The target was acylphosphatase from Anaerosacchariphilus polymeriproducens.

Target sequence: MFWGKFKDFLLIGKSETINLPIFSETKIIRKSISFEGQVQNVGFRMETKLLAEKLGLTGKAINLYDGTVFVELQGTQEKIDFLITCLYQVRRIEITNYTINDLPLVEDEVSFIIR

Starting antibody Fv, numbered sequentially along each chain: VH: QVQLVQSGAEVKKPGSSVKVSCKASGGSIYHIAVGWVRQAPGQGLEWVGSVVPALSSINYARKFQGRVTITADKSSNIAYMELTSLRFEDTAVYYCARSWILFDPSGNILGLYDIDVWGQGTTVTVSS VL: QSALTQPPSASGSPGQSVTISCTGTYNDIGKYDLVSWYQQHAGKVPKLMIFEVSERPSGVPDRFSGSKSGNTASLTVSGLQAEDEADYYCSSLDVSLSEIVFGGGTKLTVL

Predicted structure:
């Protein structure tokens, strides 16, 4: 896989040797994010799961009836922003808008799941 | 698809500054890479610099280092390029553009490449 | 002084093929497949025609093709048409500088 190109970004989550950028934040937050655009049936939830696992983020991703993808993420703001930025680099995914809201933390959440 | 609309033409004197705006619609500017490219009359394309706001990543071409500031405002969905200490040779059309982020195998930003969406351009004329 | 070298002009008759070269170094063209080509009609904004050496964006005709060998990339326009008359710029990332670099441009004339 050629990691210098992110048009097949699904592949970055598959690399066992990826070293992430240096992140300095330690405060854990939880966010909900509703993604709009060409976000269903393009691998969005699987990409999000793979990225979340590499970043140590927990939460979930759900396709909604209205064509949006609803995501909850728990971790640092820097990692959440990095995940969203990476999803913008997947050429088959087209995010036209998203809405982000604060959520209470979920204790003892250990994974990211697709529902 | 994101669309980029720029502020209007500017006429400036040598030694002054200009700040060009670039408003995005159809997508968030915060999570994409915004590049700035200029073209002097009758000349070719020249990269000025870029920003990836969500990653706090800003790169300037060495030629402009010290005179250029590139920023983005998440709430307004606007990117800005400010060029100071203007000279006659800074007369050009300035484009904002969406670029793609190149990550190395470790996930670090290696740089930006290809420009697939262009603003309409902002003509900056430096004259006395 | 442009970082990438292009011929200043090229020409062809309708229906012919024209190839425009773009020569750089290992750090901008040779190392990765990142070369892009832009078309610019007089007075218009540039348009991406080829990215990643040989990929076409949606809506670009397949008569535009790209290739690379060593430190030289090429844009080929086959089945030349009058509307292909424009300036063409190559571009890439110089990975040692983290800078986008452009060629000086090639004016393509359709005879």
């Amino acid at each position: 896989m050629f990691w210098g190109k992110f048009k097949d970004f699904l592949l970055i989550g598959k690399s066992e040797t990826i070293n992430l950028p240096i992140f300095s934040e330690t405060k854990i937050i939880r966010k909900s994010i509703s993604f709009e655009g060409q976000v269903q049936n393009v691998g969005f939830r699987m990409e999000t799961k793979l990225l979340a696992e590499k970043l140590g983020l927990t939460g979930k991703a759900i396709n909604l009836y209205d064509g949006t993808v609803f995501v909850e993420l728990q971790g640092t703001q820097e990692k959440i922003d990095f995940l969203i930025t990476c999803l913008y680099q997947v050429r088959r995914i087209e995010i036209t808008n998203y809405t982000i809201n604060d959520l209470p933390l979920v204790e003892d959440e250990v994974s990211f799941i697709i529902r | 698809q994101v669309q980029l609309v720029q502020s209007g033409a500017e006429v400036k004197k040598p030694g002054s500054s200009v700040k060009v705006s670039c408003k995005a619609s159809g997508g968030s500017i915060y999570h994409i890479a915004v590049g700035w490219v200029r073209q002097a009359p009758g000349q070719g394309l020249e990269w000025v610099g870029s920003v990836v706001p969500a990653l706090s990543s800003i790169n300037y071409a060495r030629k402009f280092q010290g005179r250029v500031t590139i920023t983005a405002d998440k709430s307004s969905n606007i990117a800005y390029m400010e060029l100071t200490s203007l000279r006659f040779e800074d007369t050009a059309v300035y484009y904002c553009a969406r670029s793609w982020i190149l990550f190395d195998p470790s996930g670090n930003i290696l740089g930006l490449y290809d420009i697939d969406v262009w603003g309409q351009g902002t003509t900056v004329t430096v004259s006395s | 002084q442009s970082a990438l070298t292009q011929p200043p002009s090229a020409s062809g008759s309708p229906g012919q093929s024209v190839t425009i070269s773009c020569t750089g170094t290992y750090n901008d063209i040779g190392k990765y497949d990142l070369v892009s080509w832009y078309q610019q009609h007089a007075g218009k904004v540039p348009k991406l025609m080829i990215f990643e050496v040989s990929e076409r964006p949606s809506g670009v005709p397949d008569r535009f093709s790209g290739s690379k060998s060593g430190n030289t990339a090429s844009l080929t326009v086959s089945g030349l048409q009058a509307e292909d008359e424009a300036d063409y710029y190559c571009s890439s990332l110089d990975v040692s500088l983290s800078e986008i670099v452009f060629g000086g441009g090639t004016k393509l004339t359709v005879l």

Every structure and outcome below was computed, and none has been confirmed by experiment.

The first step was VH V52K in CDR-H2, where the valine only grazed target Thr85. Predicted binding after V52K was reduced, and the parent sequence was kept. The variant had no reliable pose, so its contacts could not be read. A long, charged lysine may have fitted poorly in place of a compact hydrophobic residue.

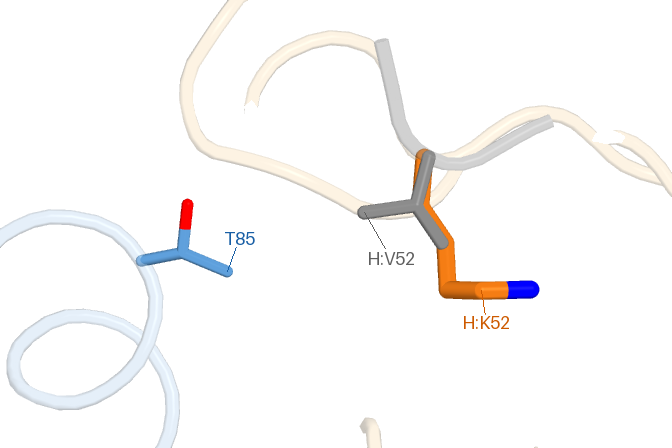
VH V52K near target Thr85, laid onto the parent's pose, with the old side chain gray, the new one orange and target residues blue. Each close-up shows one of several predicted models, with close polar atoms joined by dashes; the text counts only contacts that most of the models share.

Next came VH I101F in CDR-H3. The isoleucine lay against target Gln89 and hydrogen-bonded to it through the backbone. The variant's predicted engagement with the target intensified, and it became the parent sequence. VH Phe101 kept those interactions and also reached target Thr85.

The pose shifted as well. VH Phe103 traded target Phe6 for Cys86, the VH Pro105 backbone bonded to target Asn19, and VH Tyr113 bonded to target Arg91. VH Gly27 lost target Thr96, and VH His31 lost target Asp81. Wider coverage of the target helix may have helped, but could not be separated from this rearrangement.

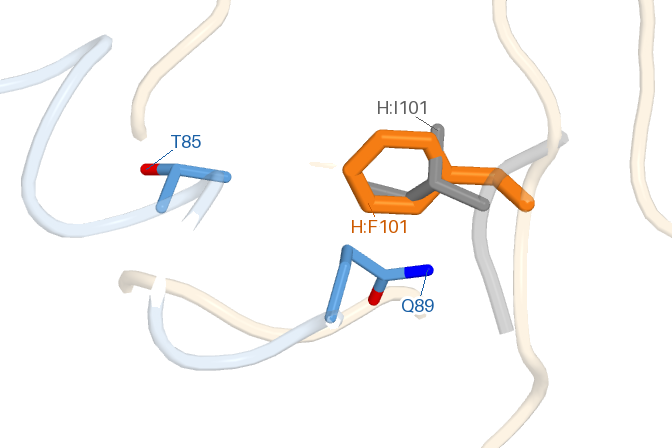
VH I101F beside target Thr85 and Gln89.

VH W100Y replaced a CDR-H3 tryptophan that rested on target Gln89 and Arg91. The mutation left predicted binding about unchanged and was not kept. Tyrosine covered the same residues, although the pose moved, parting VH Ile32 from target Tyr88 and VH Gly107 from target Asn19. Either aromatic ring apparently gave these long polar side chains a suitable face to lie against.

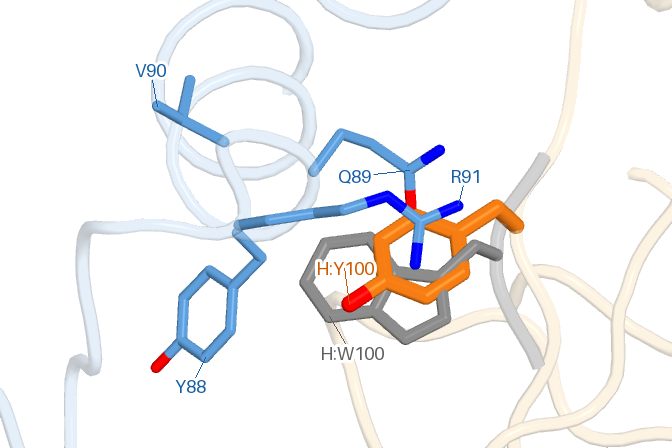
VH W100Y with target Tyr88, Gln89, Val90 and Arg91.

VH L110I altered a CDR-H3 leucine that had no stable contact with the target. The prediction placed it about level with the parent sequence, which was retained. Isoleucine also made no lasting contact, and VH Phe103 slipped off target Cys86. Exchanging similar side chains outside the contact surface probably changed little.

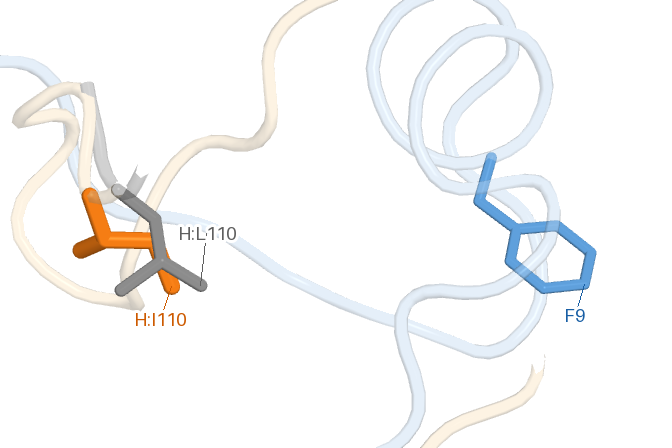
VH L110I near target Phe9.

The following step was VH G107F, at a CDR-H3 glycine whose backbone hydrogen-bonded to that of target Asn19. Predicted binding after G107F was reduced, so the glycine stayed. The new ring packed against target Phe6, Leu20, Lys54 and Phe82, but the pose shifted, and both VH residue 107 and VH Pro105 lost their bonds to target Asn19. Accommodating the bulky ring may have cost more than its packing returned.

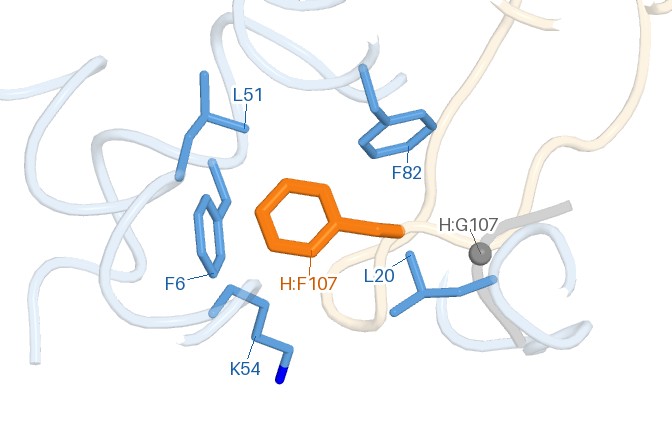
VH G107F with target Phe6, Leu20, Leu51, Lys54 and Phe82, the old binder laid onto the new pose.

VH I32S changed a CDR-H1 isoleucine that leaned on target Tyr88. The variant's predicted engagement remained roughly steady, and it was not adopted. Serine held no contact, and in the shifted pose the backbone of framework residue VH Gln1 lost its bond to target Glu94. Neither interaction seemed essential.

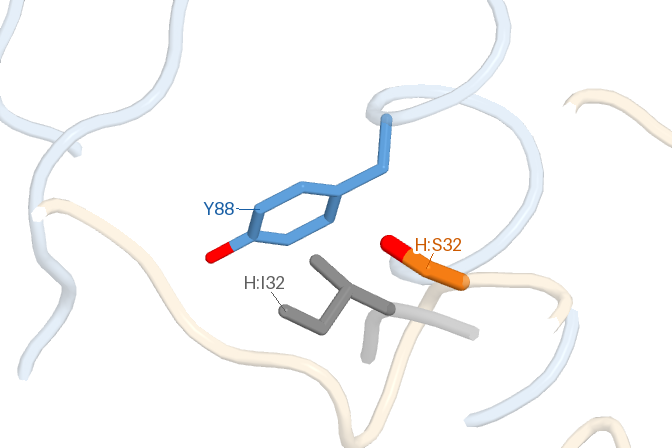
VH I32S beside target Tyr88.

VH F101T replaced the ring that covered target Thr85 and Gln89, at a residue whose backbone also bonded to that glutamine. The mutation left modelled binding about unchanged, and the phenylalanine was retained. Threonine made no persistent contact. The pose moved, separating VH Gln1 from target Glu94, VH Ile32 from target Tyr88 and VH Pro105 from target Asn19. The contacts did not explain this tolerance, which cast doubt on ring packing as the sole reason for the earlier gain.

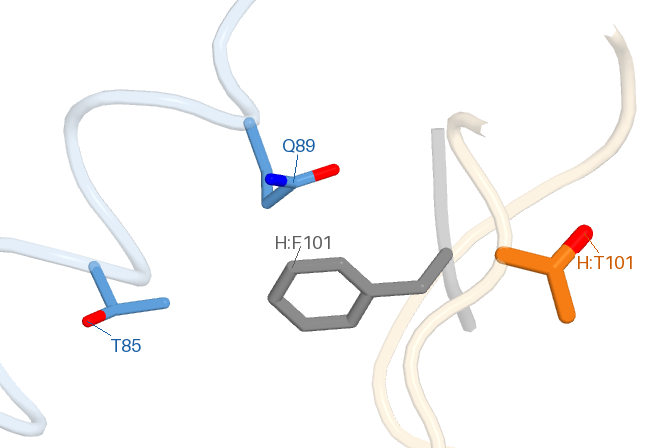
VH F101T with target Thr85 and Gln89.

VH D104W replaced a CDR-H3 aspartate that had no regular partner on the target. It was predicted to stand about level with the parent sequence and was set aside. Tryptophan merely brushed target Ile12 and Asn19, while the VH Gln1 and Ile32 contacts lapsed. The large ring probably buried too little surface to help.

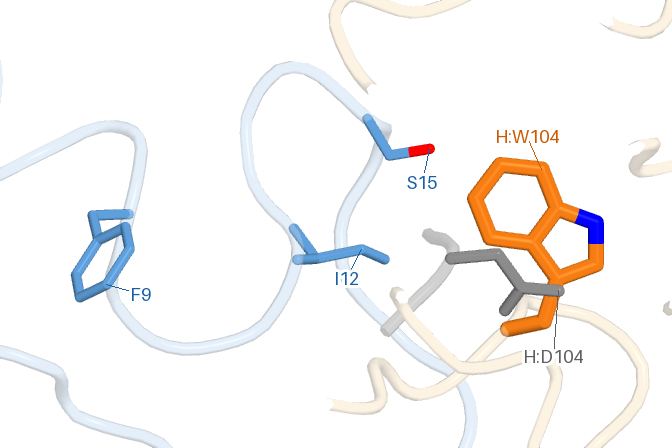
VH D104W near target Phe9, Ile12 and Ser15.

VH F101Q returned to the phenylalanine lying over target Thr85 and Gln89. Predicted binding after F101Q was reduced, and the parent sequence stood. Glutamine preserved the packing and backbone bond with target Gln89 but not the contact with Thr85. In the shifted pose, the VH His31 backbone gained a bond to target Gln89, while VH Gln1 lost target Glu94, and VH Pro105 and Gly107 both lost target Asn19. Since threonine had been tolerated, the missing ring was an insufficient explanation. The wider loss of bonds to target Asn19 may have contributed.

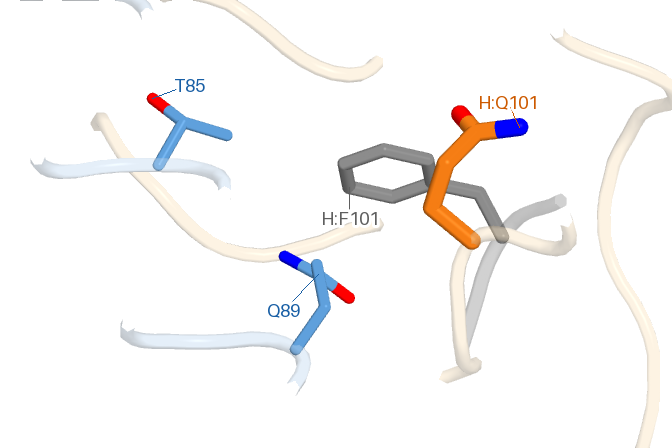
VH F101Q beside target Thr85 and Gln89.

VH G107V revisited the glycine that paired with the backbone of target Asn19. The variant's computed engagement stayed about the same, and it was not carried forward. Valine had no lasting contact, but new packing appeared between VH Phe103 and target Pro21, VH Pro105 and target Asn19, and VH Asp114 and target Arg91. VH Phe103 left target Cys86, and VH Tyr113 lost its bond to target Arg91. The glycine's hydrogen bond thus seemed dispensable, pointing to bulk and displacement as the likelier problem with phenylalanine here.

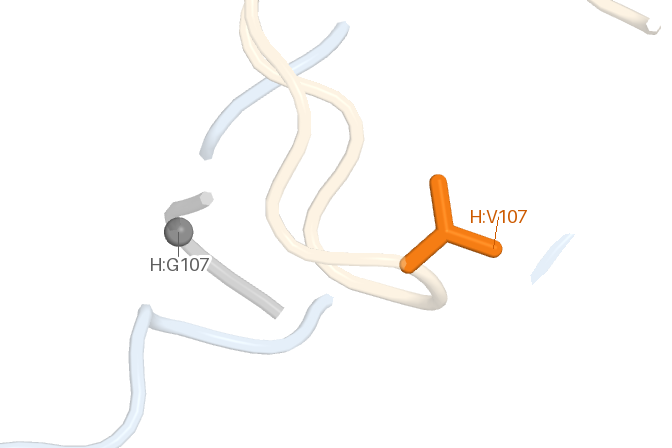
VH G107V, with the old binder laid onto the new pose and no target residue close enough to be drawn.

VH H31Y changed a CDR-H1 histidine that packed against target Ile84, Thr85, Tyr88 and Tyr98 and hydrogen-bonded to Thr85 and Tyr98. The mutation greatly strengthened predicted binding, and the variant became the parent sequence. VH Tyr31 gave up those bonds but packed against target Asp81, Ile84, Tyr88 and Tyr98 and hydrogen-bonded to Asp81. VH Ser28 also met target Tyr88, and VH Leu110 met target Ile12. Tyrosine likely suited this pocket between helix and strand because its ring filled a hydrophobic space while its hydroxyl could reach the carboxylate.

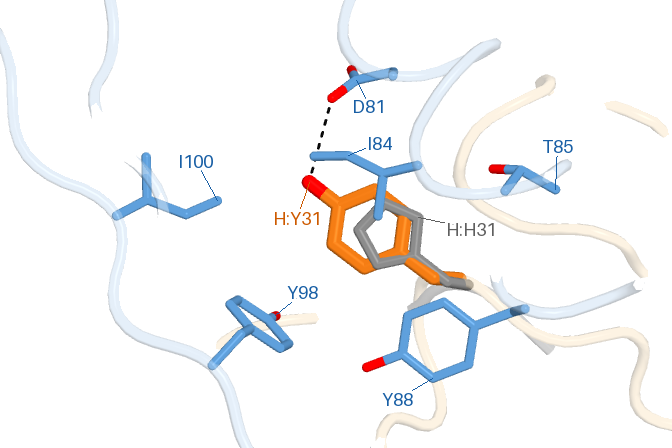
VH H31Y among target Asp81, Ile84, Thr85, Tyr88, Tyr98 and Ile100.

VH Y113G removed a CDR-H3 side chain that hydrogen-bonded to target Arg91. The prediction placed it above the parent sequence, which it replaced. Glycine made no stable contact, but the pose shifted and drew in CDR-H2. VH Leu55 packed on target Pro21, VH Ser57 bonded to the target Asn19 backbone, and the VH Ile58 backbone bonded to the same residue. VH Phe103 left target Leu10, Phe82 and Cys86. The benefit was probably indirect, with less bulk or a more flexible loop letting the antibody settle differently.

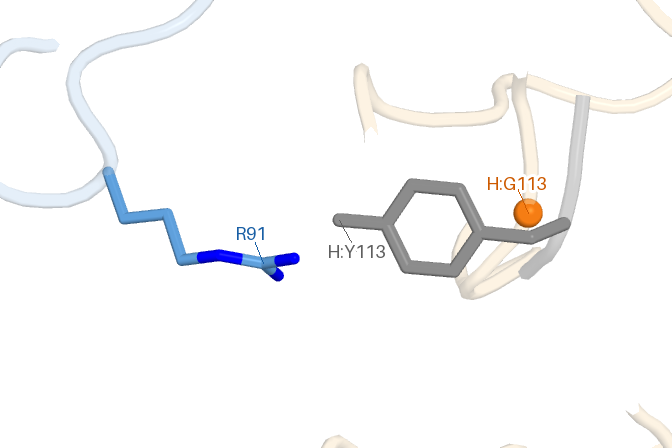
VH Y113G near target Arg91.

VH Y31E replaced the tyrosine that bonded to target Asp81 and nestled against Ile84, Tyr88 and Tyr98. Predicted binding after Y31E was sharply reduced, and the tyrosine stayed. No dependable pose emerged. Glutamate presumably removed the ring packing that both histidine and tyrosine had supplied, while bringing a negative charge close to target Asp81.

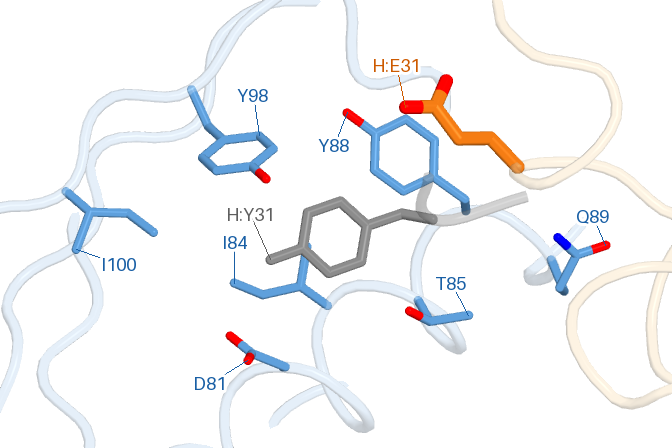
VH Y31E with target Asp81, Ile84, Thr85, Tyr88, Gln89, Tyr98 and Ile100.

VH Y30W changed the neighboring CDR-H1 tyrosine, which only skimmed target Asp81. The variant's predicted engagement remained roughly steady, and it was not kept. Tryptophan formed no lasting contact, suggesting that this position lay too far out for a larger ring to matter.

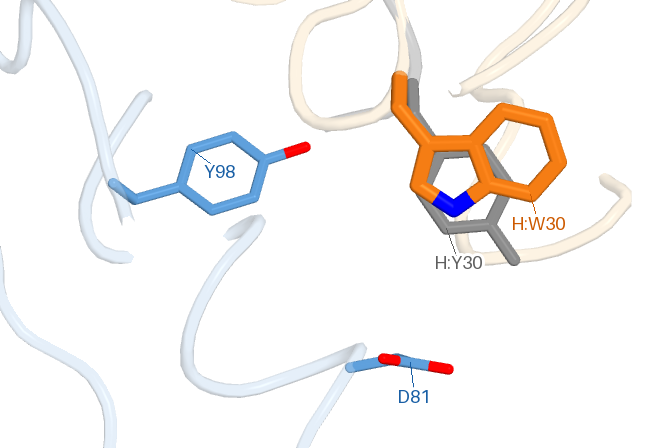
VH Y30W near target Asp81 and Tyr98.

VH W100T replaced the tryptophan resting on target Gln89 and Arg91. The mutation weakened predicted binding and was dropped. Threonine lost both partners and touched target Lys5 instead. In the shifted pose, VH Tyr31 gained target Thr85 and VH Phe103 regained target Phe82, but the new CDR-H2 contacts with target Pro21 and Asn19 disappeared. Given that tyrosine had been tolerated, a broad aromatic face here likely helped to hold the antibody's orientation.

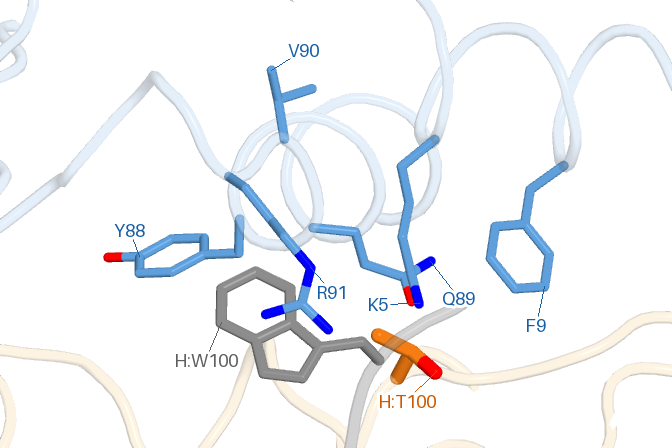
VH W100T with target Lys5, Phe9, Tyr88, Gln89, Val90 and Arg91.

The best design combined VH H31Y, I101F and Y113G. It was predicted to bind far better than the starting antibody, with a confidently modelled interface.

Final sequence: VH: QVQLVQSGAEVKKPGSSVKVSCKASGGSIYYIAVGWVRQAPGQGLEWVGSVVPALSSINYARKFQGRVTITADKSSNIAYMELTSLRFEDTAVYYCARSWFLFDPSGNILGLGDIDVWGQGTTVTVSS VL: QSALTQPPSASGSPGQSVTISCTGTYNDIGKYDLVSWYQQHAGKVPKLMIFEVSERPSGVPDRFSGSKSGNTASLTVSGLQAEDEADYYCSSLDVSLSEIVFGGGTKLTVL

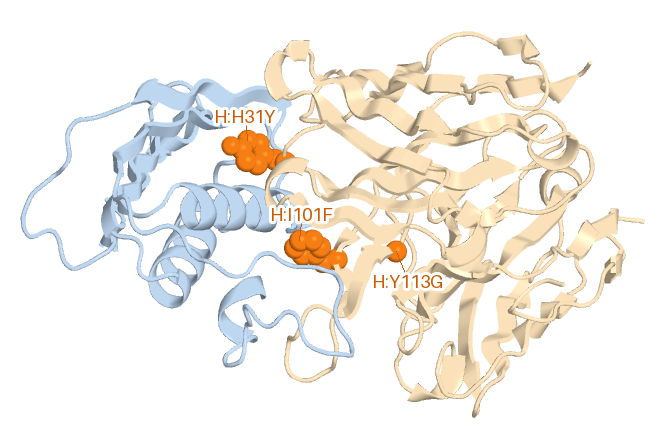
The final complex, with the target pale blue, the binder pale orange and the side chains that differ from the start as orange spheres.

Overall, the predictions favored aromatic coverage of the target surface from Asp81 to Arg91. The clearest preference was for tyrosine at VH 31, packed against target Ile84, Tyr88 and Tyr98 and hydrogen-bonded to Asp81. VH 100 favored tryptophan or tyrosine over target Gln89 and Arg91. At VH 101, phenylalanine outdid isoleucine, although threonine did about as well. Glycine was preferred to tyrosine at VH 113, apparently because it let CDR-H2 reach target Asn19 and Pro21.

The final model also placed hydrophobic residues on hydrophobic patches, with VH Phe103 on target Phe2, Trp3 and Phe6, VH Ile109 on target Ile18 and Leu20, and VH Leu112 on target Ile18. Target Arg91 formed a salt bridge with VH Asp114 and packed against VL Phe51. None of these binder positions was varied, so their individual importance remained unknown.

The predictions disfavored glutamate at VH 31, lysine at VH 52, threonine at VH 100, glutamine at VH 101 and a bulky ring at VH 107. The substitutions tried at VH 30, 32, 104 and 110 made little predicted difference.